Q: The target is a cupin type-2 domain-containing protein, with this sequence: MDKGFSKDLSELMQFPTEGIFSTVLAKDEGYNYTLMCLAAGTNIDEHTSTKTGVVQVLKGKGIFRLFDKDIEMKEGTFIFMPANAPHSLHADEDLAILLCLTK

The starting minibinder is: GERRIDINEEEYLRYTATETPDGIIVFLVRVFDRDGNFLKSTRFYHGATEPNYAAFEVQLEFFYGADDAAEAVRR

A: Every structure and binding outcome here is predicted rather than measured.

Q: How would you classify the effect of the binder changes Y45R+E57L+E61A on affinity: enhancing, neutral or detrimental?

A: Detrimental, by prediction. Binder Y45 lies against target P16 and F21, E61 forms a salt bridge with target K51, and E57 grazes target K27. The variant has no reliable bound arrangement, and no single change can be blamed. The start remains the incumbent.

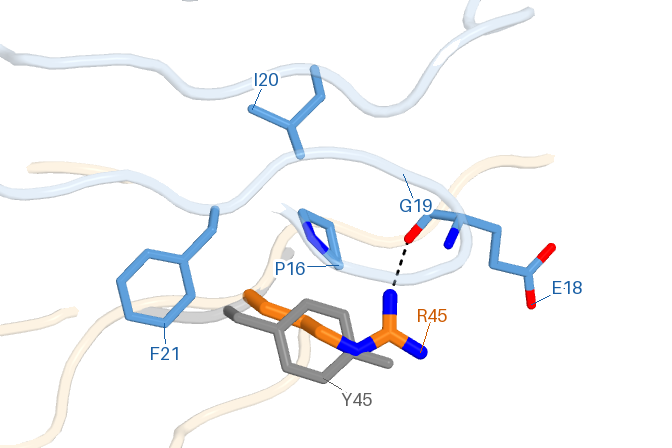
Y45R near target P16 and F21, with the old side chain gray, the new one orange and target residues blue. Dashes in these pictures mark polar contacts in a single prediction; the description keeps to bonds found in a majority of the models.

Q: Is H46Q+F63M+Y64F a gain-of-affinity combination?

A: No, predicted affinity is about the same. On the binder helix, M63 keeps phenylalanine's contacts with target I20 and I44 but loses M36. Binder positions 46 and 64 only skim the target before and after. The incumbent stays.

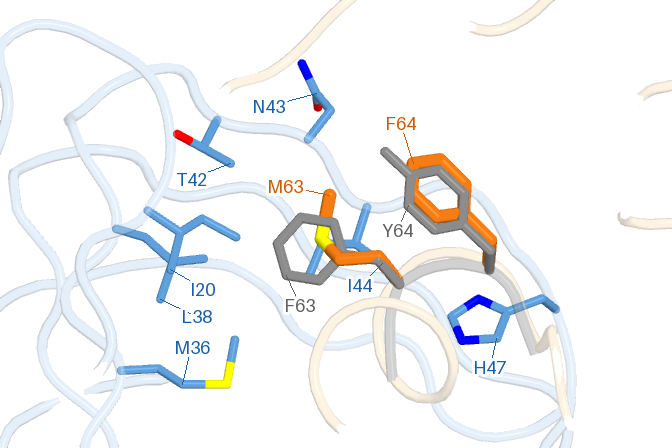
F63M+Y64F beside target I20, M36, I44 and H47.

Q: Is binding better after F62N, or not?

A: It's predicted to be worse. Binder F62 reaches from the helix into a pocket lined by target I44, V55, M81, H87, L89 and L99. With asparagine, the binder cannot be placed confidently. A small polar amide probably suits this largely hydrophobic pocket poorly.

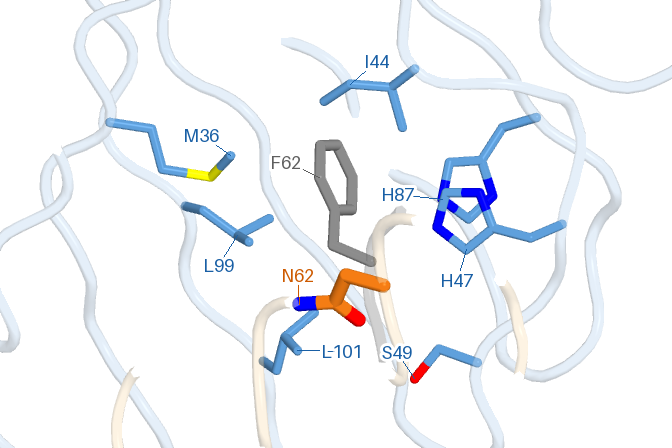
F62N among target M36, I44, H87 and L99.

Q: Is H46F+E57W+F63Y enhancing, neutral or detrimental?

A: Neutral, as modelled. Binder F46 now rests on target S22, while W57 finds no lasting partner. Y63 keeps target I20 and I44, gives up M36 and H47, and hydrogen-bonds to the backbone of target N43. The contacts shift without a net benefit.

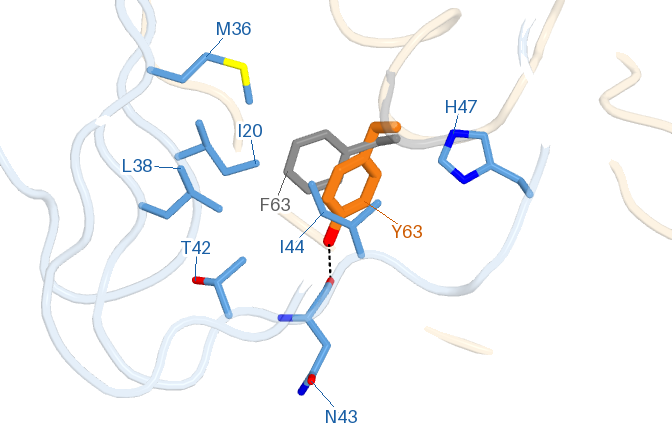
F63Y beside target I20, N43 and I44.

Q: Is Y45A a gain-of-affinity substitution?

A: No, computed affinity is essentially unchanged. Alanine loses the ring's contact with target P16, but still touches F21 and keeps the backbone hydrogen bonds to target I20 and S22. This suggests that backbone pairing matters more than the ring here on the binder's fourth strand.

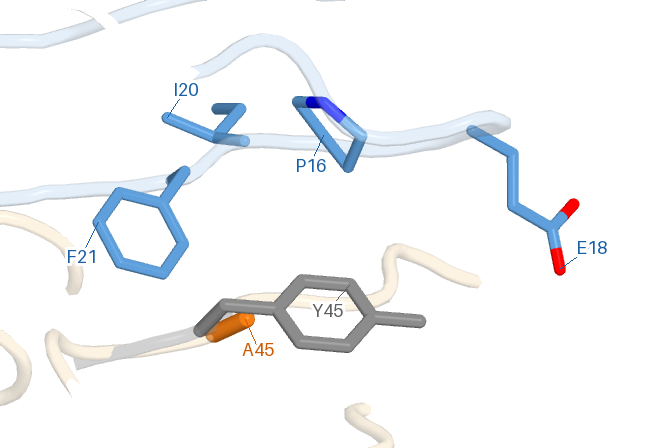
Y45A near target P16, I20 and F21.

Q: Does A54I make binding better, or not?

A: Not better; the prediction is about level. Binder A54, on the helix, touches target K27, and isoleucine reaches target V24 as well. The added hydrophobic contact brings no evident advantage, so the start is still the incumbent.

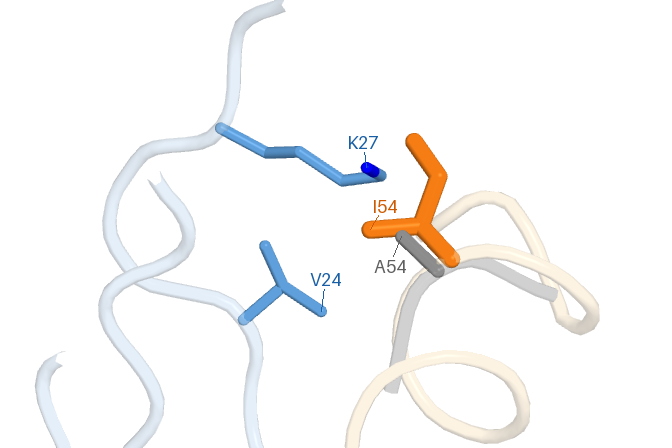
A54I beside target V24 and K27.

Q: How would you classify F63V?

A: Enhancing, in the prediction, and it becomes the incumbent. Binder F63 contacts target I20, M36 and I44. Valine keeps only I44 of these, along with the backbone hydrogen bond to target H47. A compact hydrophobic side chain may fit more comfortably, though the contacts alone don't explain the gain.

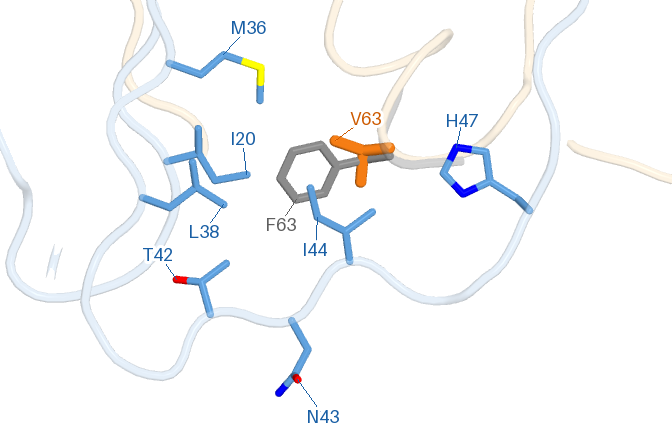
F63V among target I20, M36, I44 and H47.

Q: On that background, does H46Q gain affinity?

A: Yes, predicted affinity improves greatly, and the change is carried forward. Binder H46 grazes target S22, and glutamine only brushes F21 and S22. Elsewhere, binder V58 gains packing with target M36, and binder Q59 with target S22, while binder F62 loses target H87 and binder D67 loses target S49. The binder may settle differently, but these contacts don't account for so large an effect. H46Q was neutral alongside F63M+Y64F, so context appears to matter.

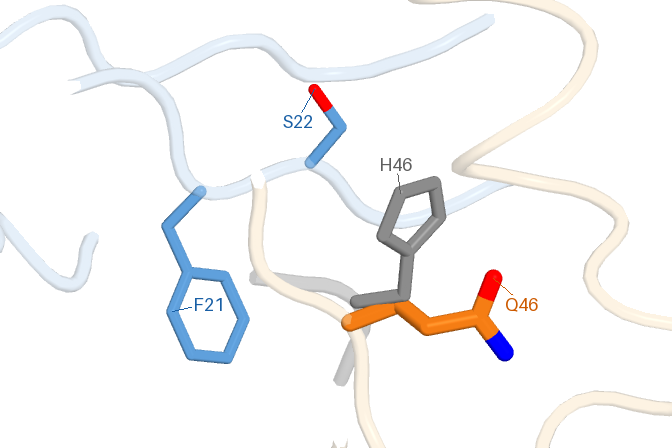
H46Q near target F21 and S22.

Q: Is binding better after G47L+A66I+D67E, or not?

A: Better, the prediction says, and all three join the incumbent. On the binder's fourth strand, L47 presses against target F21, which glycine hardly reached. In the loop after the helix, I66 has no steady partner, while E67 keeps aspartate's contacts with target T50 and adds hydrogen bonds to S49 and the T50 backbone. Binder T42 and R43 also gain hydrogen bonds to target E18. Both the added packing and glutamate's reach could help, but neither is tested alone.

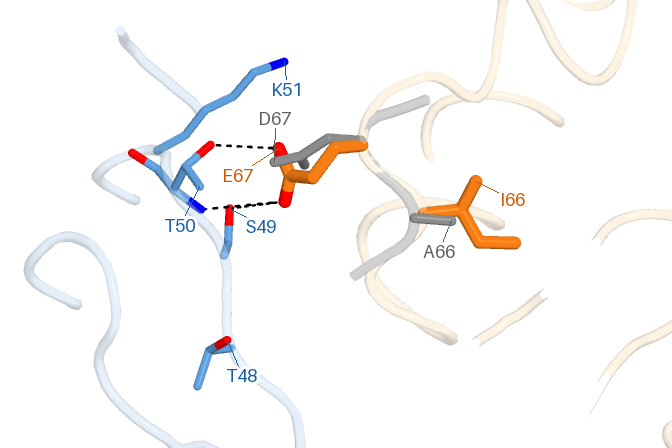
A66I+D67E near target S49, T50 and K51.

Q: Enhancing, neutral or detrimental: which is V63T+G65T+E67H?

A: Strongly detrimental to predicted affinity. In the incumbent, V63 touches target I44, G65 skims target H47 and T48, and E67 bonds to target S49 and T50. The variant yields no dependable complex. Added polarity at 63, lost glycine flexibility and removal of the carboxylate are all possible causes.

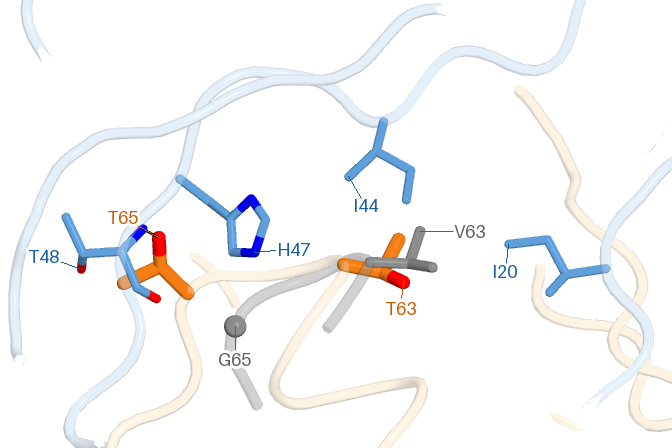
V63T+G65T beside target I44, H47 and T48.

Q: Does T42N+A55M+G65N raise affinity?

A: No, it sharply reduces predicted affinity. Binder T42 hydrogen-bonds to target E18, A55 sits against target S22, and G65 lies near target H47 and T48. The variant's placement is too uncertain to read new contacts. Methionine may crowd the interface, or the loop may need its glycine, which the previous variant also replaces.

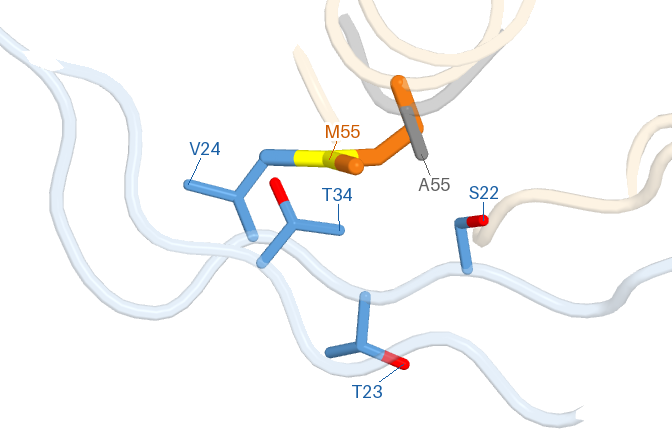
A55M among target S22, T23, V24 and T34.

Q: Is binding any better with F62M?

A: Not better; it is modelled as about equal, so F62 stays. Methionine retains target M36, I44 and L99 and the backbone hydrogen bond to H47, while losing V55, L89 and I97. Taken with F62N, this suggests the pocket needs hydrophobic bulk more than an aromatic ring.

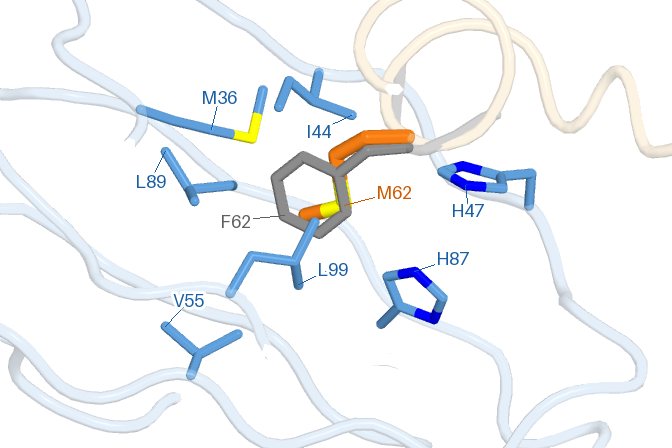
F62M among target M36, I44, V55, L89 and L99.

Q: How does I24V classify?

A: Neutral for computed affinity. On the binder's third strand, either side chain rests against target F21, so isoleucine's extra carbon seems dispensable.

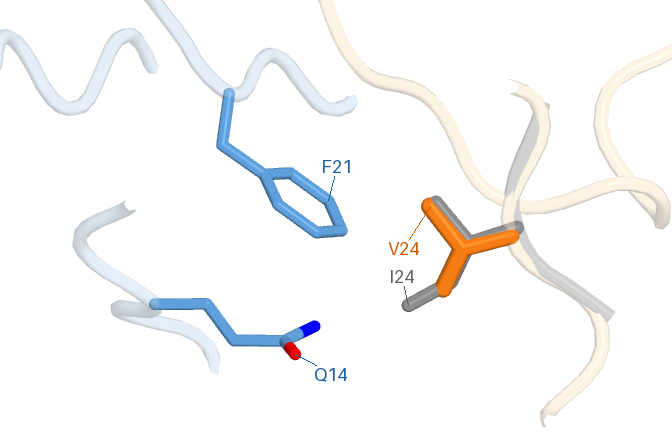
I24V near target Q14 and F21.

Q: Is Y45F a gain-of-affinity change?

A: No, expected affinity holds steady. The binder's ring still meets target P16 and F21, and the strand pairing persists. The hydrogen bond to the backbone of target E18 goes with the hydroxyl, and binder T42 and R43 lose their bonds to E18 too, apparently at little cost.

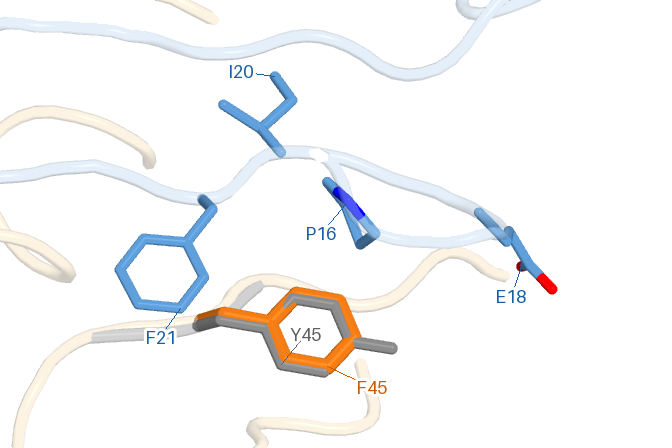
Y45F beside target P16, E18 and F21.

Q: Is binding better after E61H, or not?

A: About unchanged, by prediction. Binder E61, on the helix, forms a salt bridge with target K51. Histidine instead leans on K51 and hydrogen-bonds to target S49. Binder Y45, E57 and E67 lose polar links to target E18, K27 and S49, respectively. The new contacts may offset the losses, and the incumbent stays.

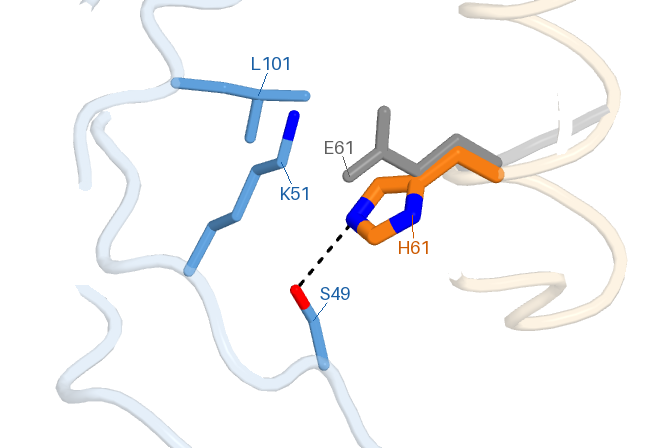
E61H near target S49, K51 and L101.

Q: What is the effect of E50M: enhancing, neutral or detrimental?

A: Neutral, as computed. This binder loop residue trades a hydrogen bond to the backbone of target V24 for packing against T23 and V24, seemingly an even exchange.

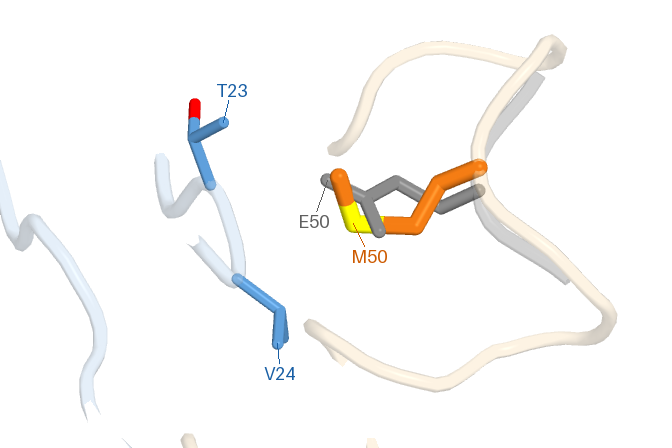
E50M beside target T23 and V24.

Q: Does E67F bring a gain in affinity?

A: No, predicted affinity falls steeply. Binder E67 hydrogen-bonds to target S49 and T50, whereas phenylalanine holds no stable contact. Binder T42 and R43 also lose their bonds to target E18, and binder A55 shifts from target S22 to V24. The ring cannot replace the carboxylate's hydrogen bonds, which probably anchor this loop.

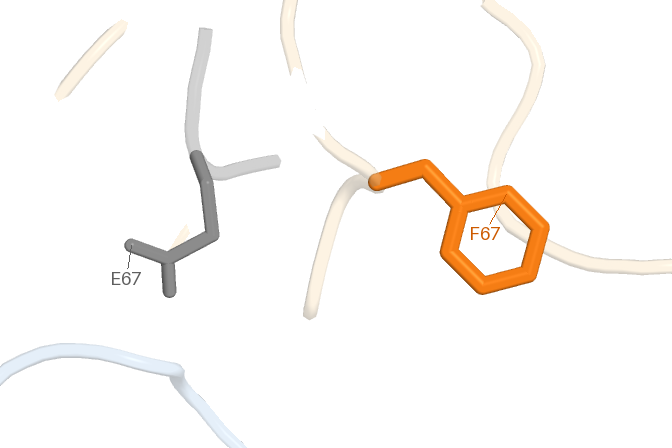
E67F, with the old binder laid onto the new pose.

Q: Is binding better with Y45F+P51E+Y64F?

A: No, it is predicted to be much the same. Binder F45 preserves the packing and strand pairing, position 51 has no lasting contact either way, and position 64 still just brushes target H47. The hydrogen bonds to target E18 disappear, as does the salt bridge from binder E57 to target K27, suggesting that these are not essential.

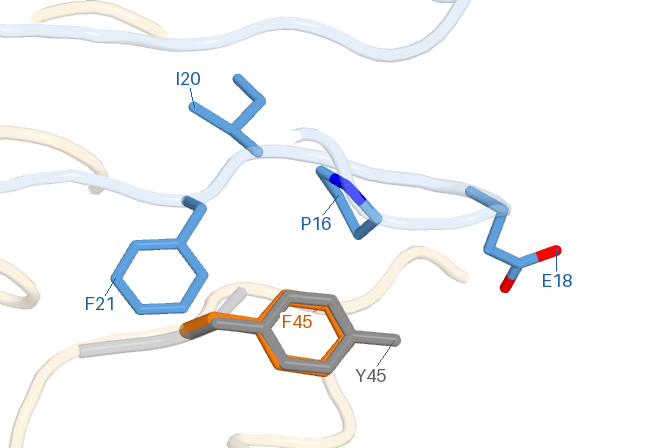
Y45F near target P16, E18, I20 and F21.

Q: How would you classify E67M?

A: Strongly detrimental, in the prediction. Methionine still touches target T50 but makes none of glutamate's hydrogen bonds to S49 and T50, so a long side chain alone seems insufficient. Binder A55 loses target S22, and binder T42 and R43 lose target E18. Since Y45F tolerates losing those E18 bonds, the missing carboxylate is the likelier cause.

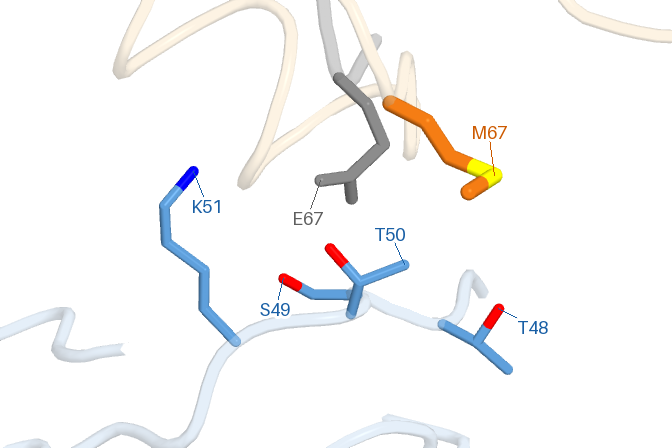
E67M beside target T48, S49, T50 and K51.

Q: Which design comes out best overall?

A: The incumbent carrying H46Q+G47L+F63V+A66I+D67E. It is predicted to bind far better than the start, with a confidently modelled interface. Its sequence is: GERRIDINEEEYLRYTATETPDGIIVFLVRVFDRDGNFLKSTRFYQLATEPNYAAFEVQLEFVYGIEDAAEAVRR

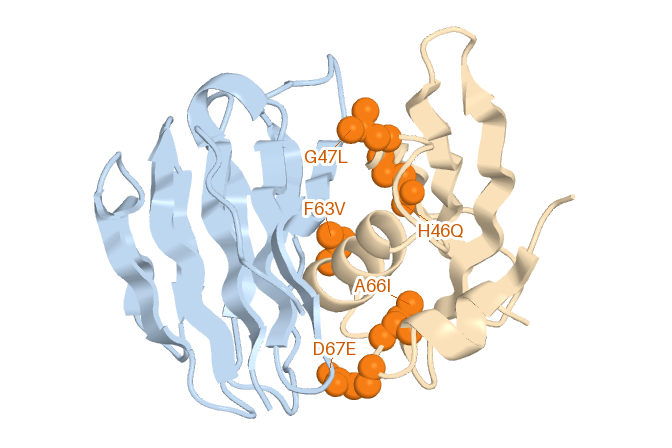
The final complex, with the target pale blue, the binder pale orange and side chains that differ from the start as orange spheres.

Q: What does this target want from a binder?

A: The predictions favor a strand that pairs with the target, a helix that fills its hydrophobic pocket, and a polar loop anchor. Binder positions 43 and 45 pair by their backbones with target I20 and S22, and 45 accepts tyrosine, phenylalanine or alanine. Binder 62 needs a sizeable hydrophobe, phenylalanine or methionine, against target M36, I44 and L99. Next to it, valine at 63 fares better than phenylalanine. Binder 67 favors a carboxylate that can hydrogen-bond to target S49 and T50.

Glutamine is favored at binder 46 when V63 is present, though it makes little contact. Binder L47 against target F21 belongs to a favorable combination, but its own share is unknown.

The predictions argue against a small polar residue at binder 62 and hydrophobic replacements at 67. Replacing binder G65 calls for caution, although that evidence comes only from combined changes. Extra hydrophobic contact at binder 50 or 54 offers no predicted gain.